A phenylalanine marks one end of this site on a Corynebacterium thioesterase. From it runs a strand of mixed hydrophobic and polar residues, with a helix alongside, and against this surface sits a 63-residue minibinder.

Target sequence: MAVTEENTQKNFHVTEVDLRWSDFDRFGHVNNAAYIEIAQEARLIFAEDQFRERGYEIPAAFVRHLEVDYLRAILPDTTKVIVETQVTKLGNTSFRTRQEVKDRNGRVCCVVECVQVTVNIQTAAPRSISKVERKVLTAVASSEVQAQEALEN

Starting binder: MRTRIRLDVRAADAPRILIELFYDAGSPDPSDEELREAGRRVAAEQNAGSPATVTIRRTELPS

Modelled complex:
Amino acid sequence: MAVTEENTQKNFHVTEVDLRWSDFDRFGHVNNAAYIEIAQEARLIFAEDQFRERGYEIPAAFVRHLEVDYLRAILPDTTKVIVETQVTKLGNTSFRTRQEVKDRNGRVCCVVECVQVTVNIQTAAPRSISKVERKVLTAVASSEVQAQEALEN
Amino acid sequence: MRTRIRLDVRAADAPRILIELFYDAGSPDPSDEELREAGRRVAAEQNAGSPATVTIRRTELPS
Repeated sequence: MAVTEENTQKNFHVTEVDLRWSDFDRFGHVNNAAYIEIAQEARLIFAEDQFRERGYEIPAAFVRHLEVDYLRAILPDTTKVIVETQVTKLGNTSFRTRQEVKDRNGRVCCVVECVQVTVNIQTAAPRSISKVERKVLTAVASSEVQAQEALEN
Repeated sequence: MRTRIRLDVRAADAPRILIELFYDAGSPDPSDEELREAGRRVAAEQNAGSPATVTIRRTELPS
């Protein structure tokens, strides 16, 4: 029964992102651009934690598609949010992440889904996700992705 | 009761980016200028050297 937490459906990356005064609009709400930037920062930290900190190069990738679902206002006295990032789809040249932006009470304020395409850094052309990159991404992926990858290995 | 806003973000030297924003009815409705700025910032993240053009389309979705 002693299975590491990394083998459960809860395999996802967690980080805090600090909010700055400029993230709020004049009405006291986190502005729409700020949510996109918060999610981007969390994806950068995710890449650093999952790749560089583990001795791997961070893949060059471009964003192809963002979906942002605004669910609940973040109150103006908020100084930090929690972002949980999980890989929910892993294709040949692209992968999808789902990020939940949470307040300090754990309420989901915004959901950001992002499709990134791995590219050759010199040419910017799409390329296949490498075997190492798939293993790293799978470690913080949904159970569906983990099952898919286990069958292909 | 939901609004979908699609931003089609294009720059001459960068791949096209699609951004879809979903809001409940009664939530803040961002201005076109706010939306263009959001799209331009995403394009700049992709190292676009050319100005980005952001095309905006709003659609009401059934709740």

All structures here are computed, and each mutation's effect is inferred from a model's assessment of the interface, not measured.

The binder's second strand, from L18 to F22, pairs with the backbone of target R64, L66, V68 and Y70. From the binder's helix, R41 forms a salt bridge with target E37, while Q46 lies against target F62 and V63 and hydrogen-bonds to the V63 backbone. Mutations always refer to the binder, and each variant is made from the parent, the best design so far.

What does E20D+E45R+N47F do?

Prediction: It is expected to improve binding, and becomes the parent. On the helix, R45 still touches target Q40 and adds a salt bridge with E37. Loop residue F47 reaches target F62, where asparagine had no steady partner, though binder P15 loses that contact. D20 remains an acid near target E67. The new charge pair and aromatic contact plausibly help, but neither is tested alone.

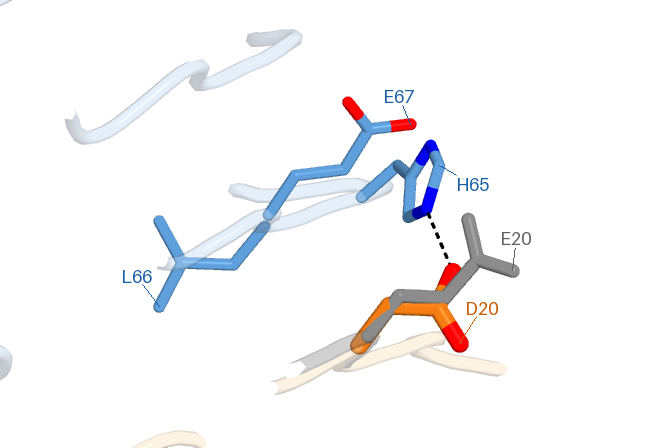
E20D beside target H65, L66 and E67, with the old side chain gray, the new one orange and target residues blue. Each close-up shows one of several predicted models, with close polar atoms joined by dashes; the text goes by what most predictions agree on, which may be fewer bonds.

How does I19F+F22M+F47L fare?

Prediction: It is predicted to impair binding severely. In the parent, I19 meets target L66, F22 lies across E67 and D69, and F47 meets F62. The variant cannot be placed reliably on the target, so no new contacts explain the loss. Hydrophobic character alone seems insufficient.

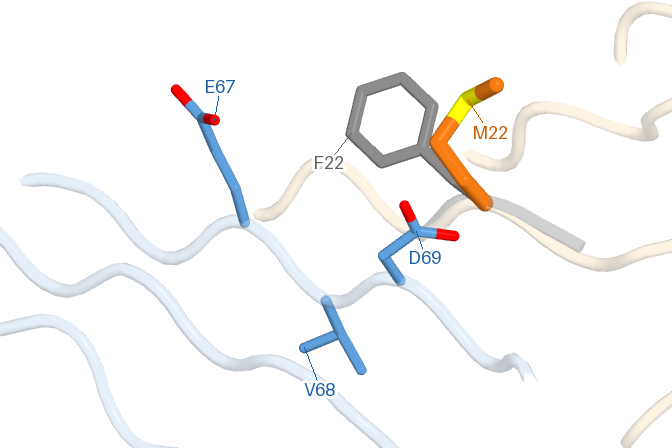
F22M with target E67, V68 and D69.

What follows from R16D+L18N+P30S?

Prediction: Computed binding is essentially unchanged, and the parent stays. Position 16 only grazes target R64 with either charge, and N18 preserves the strand pairing. S30 trades proline's contact with target N32 for hydrogen bonds to N31 and the A33 backbone, while binder D20 loses its bond to H65. These changes may be minor, or may cancel.

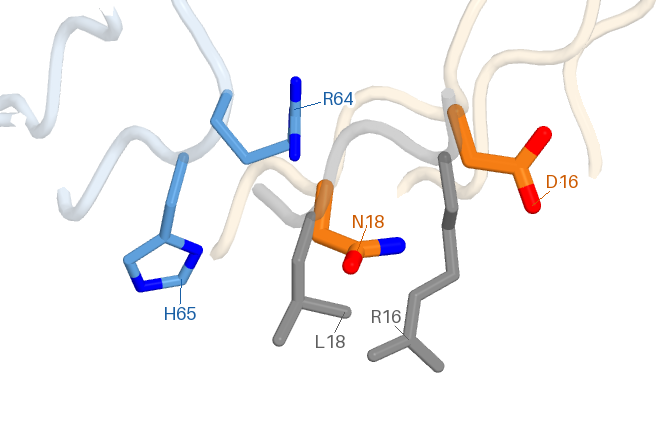
L18N and R16D near target R64 and H65.

And L18Y+I19A+F22R?

Prediction: A large impairment of binding is expected. R22 forms salt bridges with target E67 and D69, where phenylalanine lay, but A19 offers L66 less side chain. Binder R45 and F47 also lose their links to target E37 and F62. The new charge pairs apparently do not make up for what is lost.

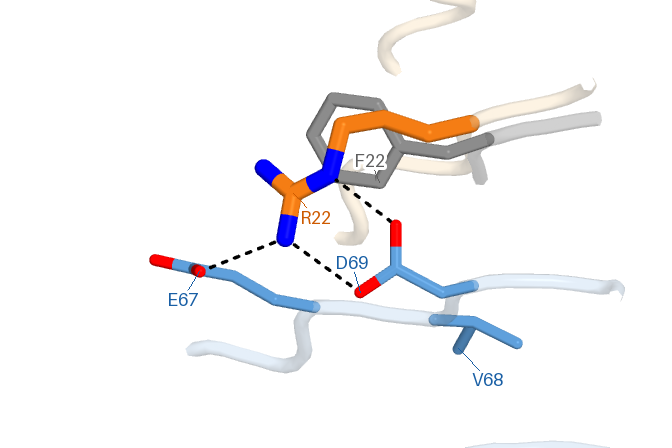
F22R beside target E67, V68 and D69.

What happens with T3I+D20Y+Y23F?

Prediction: These mutations are predicted to improve binding, and all are carried forward. Y20 rests against target H65 and E67, giving up a hydrogen bond to H65 but removing an acid from beside E67. Position 3 has no steady contact either way, and position 23 still meets target Y70. Less repulsion and a broad ring at 20 are the likeliest explanation, though not an isolated one.

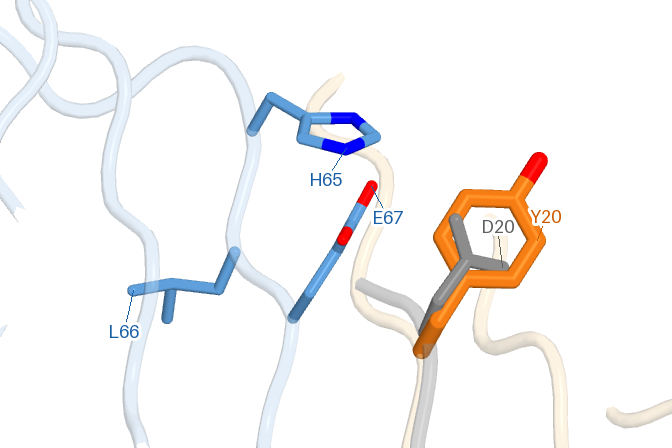
D20Y with target H65, L66 and E67.

How does the helix respond to E34K+R41K+Q46R?

Prediction: Modelled binding is greatly impaired. K41 keeps the salt bridge with target E37, although R45 loses its own, and K34 hardly reaches the target. R46 stays on target F62 but loses glutamine's contact and hydrogen bond with V63, which may loosen this end of the helix.

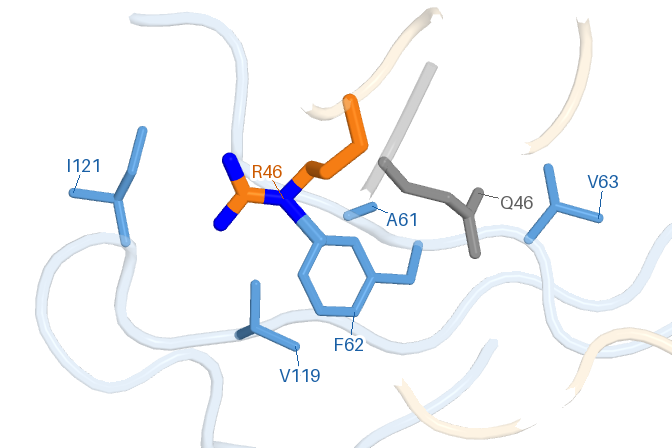
Q46R among target A61, F62, V63, V119 and I121.

What about L18D+P28H+Q46F?

Prediction: The combination is expected to impair binding sharply. D18 keeps the backbone pairing, and loop position 28 shifts from target H29 to Y70 and A73. F46 touches target V63 but leaves F62, and its ring cannot supply glutamine's hydrogen bond, one possible cause.

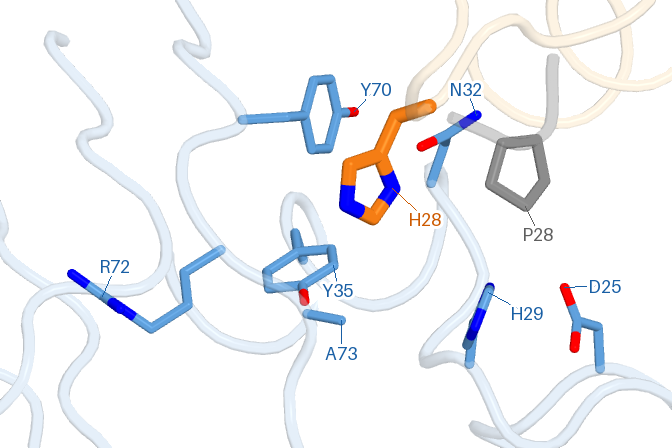
P28H near target H29, N32, Y70 and A73.

Where does Y20E+L21V+Q46L lead?

Prediction: To a large impairment in predicted binding. E20 puts an acid back beside target E67, while the smaller V21 still reaches V68. L46 retains target F62 but loses V63, and binder R45 loses its salt bridge. Repulsion on the strand and a looser helix could both contribute.

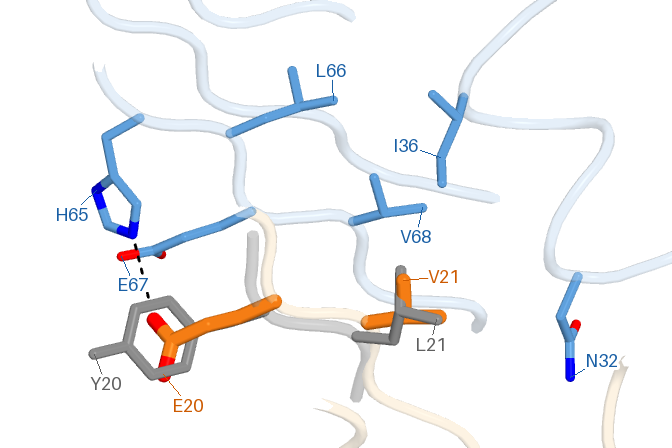
Y20E and L21V with target I36, H65, E67 and V68.

What is the effect of R2Q+L18I+P28Q?

Prediction: It is predicted to impair binding. On the first strand, Q2 cannot keep arginine's salt bridge with target D69, and in the loop Q28 gives up proline's contact with H29. I18 pairs as leucine did, so suspicion falls on the other two mutations.

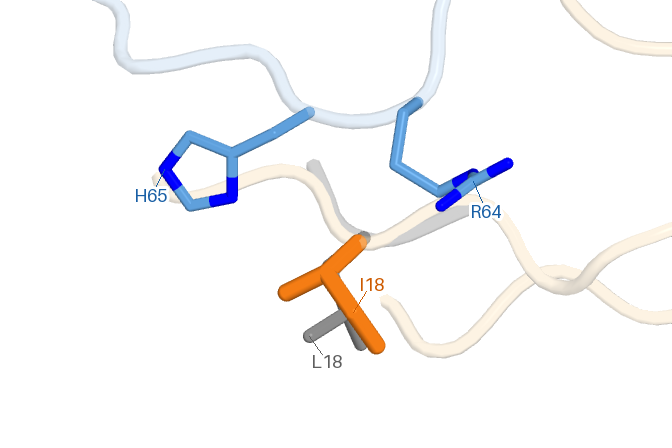
L18I beside target R64 and H65.

How does L21V+F22Y+Q46I compare with the parent?

Prediction: Binding is computed to be heavily impaired. V21 now only brushes target V68, and Y22 keeps D69 but leaves E67. I46 touches target F62 without holding V63. Strand and helix both appear to fit less closely.

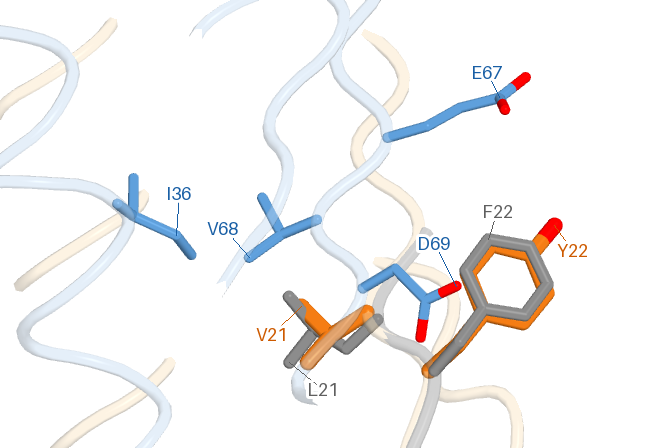
F22Y and L21V with target I36, E67, V68 and D69.

What comes of I17L+R45Q+F47H?

Prediction: This set is expected to impair binding. L17 gains closer contact with target V63 and R64. However, Q45 exchanges the E37 salt bridge for a hydrogen bond to target Q40, and H47 loses hold of F62. This supports a role for the parent's R45, F47 or both.

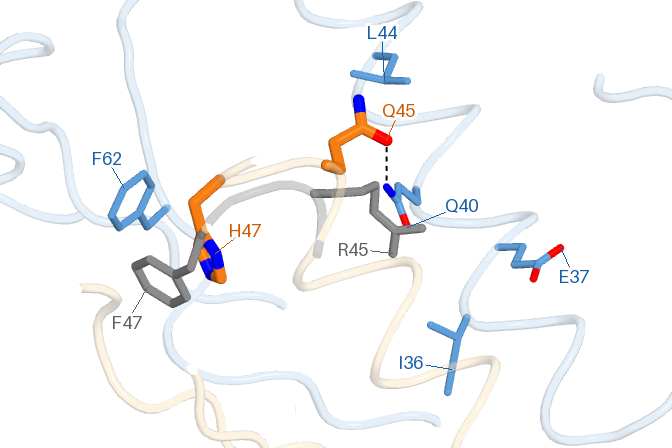
R45Q and F47H near target E37, Q40 and F62.

And if the mutations are I19L+Y20E+Q46Y?

Prediction: They are predicted to impair binding greatly. L19 keeps target L66 and adds I36, but E20 brings like charge to E67. Y46 hydrogen-bonds to target Q40 instead of the V63 backbone, and neither it nor F47 holds F62. The extra contact at 19 seems poor compensation.

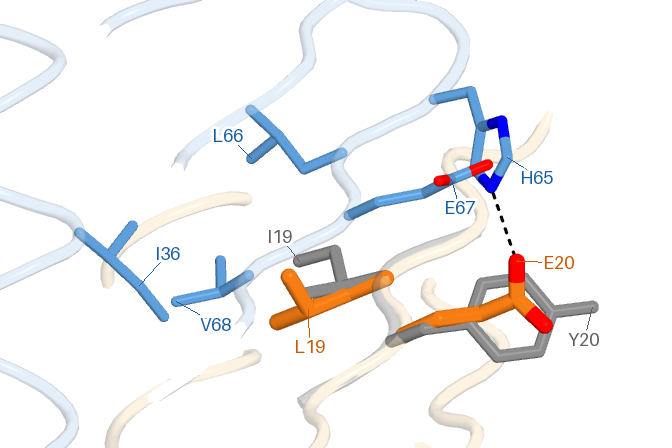
Y20E and I19L with target I36, H65, L66 and E67.

What does L18W+F22K+Q46Y bring?

Prediction: A severe impairment of modelled binding. W18 leans on target R64, and K22 replaces ring contact with a salt bridge to E67. Y46 touches target F62 and V63 without the hydrogen bond, while binder F47 loses F62. Again, a new charge pair does not appear to offset the losses.

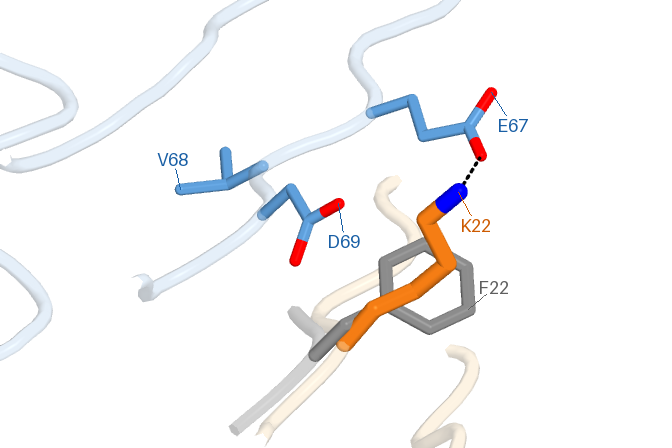
F22K beside target E67, V68 and D69.

How does P15E+F22H+Q46I turn out?

Prediction: It is expected to impair binding strongly. Position 15 had little contact to lose, and H22 keeps phenylalanine's partners. I46 touches target F62 and V63 but cannot form glutamine's hydrogen bond. Its neighbours R45 and F47 lose target E37 and F62, suggesting a disturbance around the helix end.

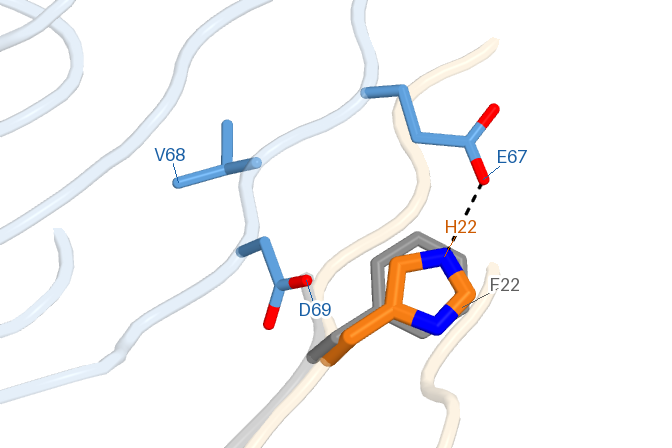
F22H with target E67, V68 and D69.

What about R2Q+F22Y+F23Y?

Prediction: Computed binding is sharply impaired. Both tyrosines keep the contacts of the phenylalanines they replace, while Q2 loses the salt bridge with target D69. An earlier variant with R2Q suffered less, so the contacts do not fully explain the size of this drop.

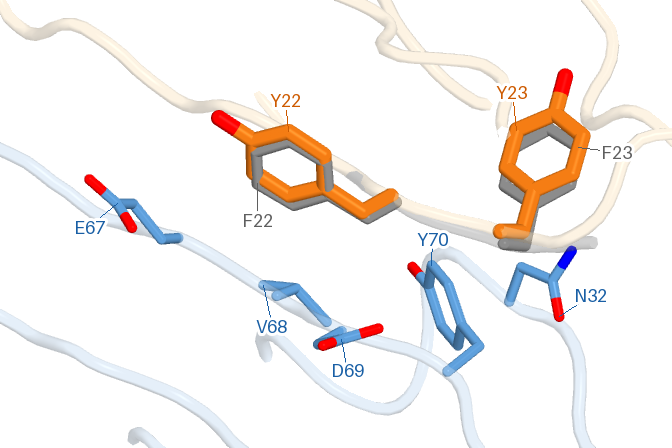
F22Y and F23Y near target N32, E67, D69 and Y70.

What results from P28T+R45E+Q46R?

Prediction: The variant is predicted to impair binding severely. T28 leaves target H29, E45 cannot pair with the acidic E37, and binder F47 loses F62. Here R46 does hydrogen-bond to the target V63 backbone, so that bond alone seems not to be enough.

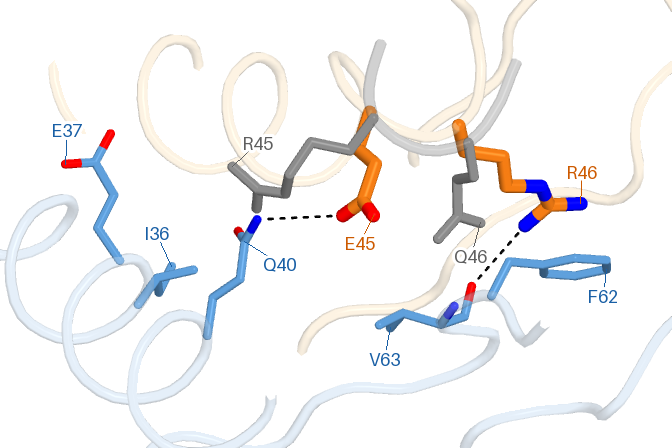
Q46R and R45E with target E37, Q40, F62 and V63.

How does R2I+Y20E+Q46Y fare?

Prediction: Binding is expected to be greatly impaired. I2 loses the salt bridge with target D69, E20 sets an acid beside E67, and Y46 lacks the hydrogen bond to V63. Binder R45 also loses its bridge to target E37. Any of these could contribute.

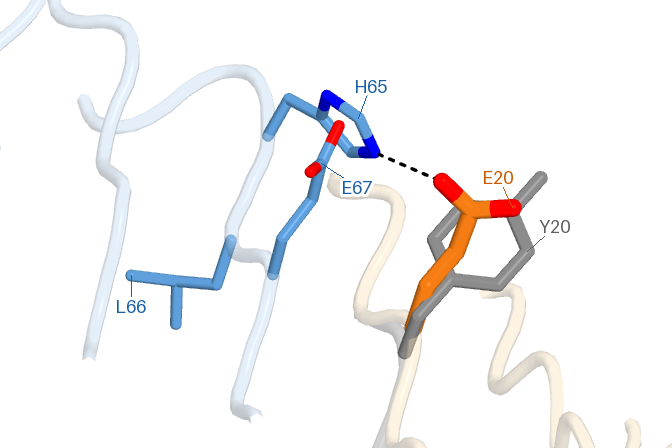
Y20E beside target H65, L66 and E67.

The best design overall carries T3I+E20Y+Y23F+E45R+N47F relative to the start. Together these mutations are predicted to improve binding, and the interface is modelled with confidence.

Final binder: MRIRIRLDVRAADAPRILIYLFFDAGSPDPSDEELREAGRRVAARQFAGSPATVTIRRTELPS

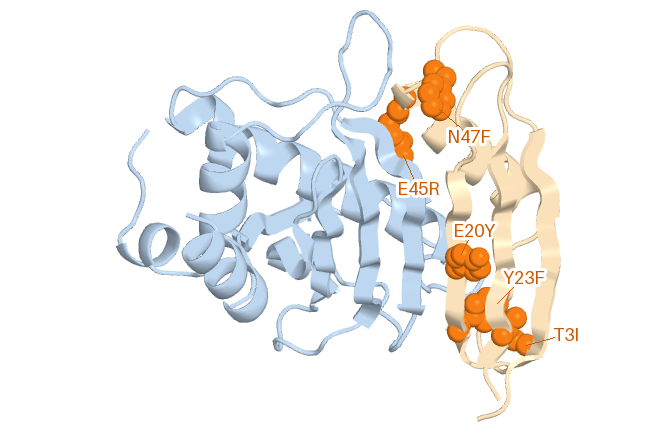
The final complex, with the target pale blue, the binder pale orange and side chains that differ from the start as orange spheres.

So what does this target want from a binder? The predictions favor a strand, binder positions 18 to 22, paired with the target's backbone, with hydrophobic I19, L21 and F23 against target L66, V68 and Y70. Over target H65, E67 and D69 they favor the rings of Y20 and F22. Binder R2 supplies positive charge to target D69, as R41 and R45 do to E37. At target F62 and V63, they favor Q46, which combines close contact with a hydrogen bond, and the aromatic F47 beside it.

The predictions argue against an acid at binder position 20 and against removing the arginines at 2 or 45. Every variant replacing F22 or Q46 also fares far worse in predicted binding. Those mutations always come with others, but keeping both residues is the best-supported choice.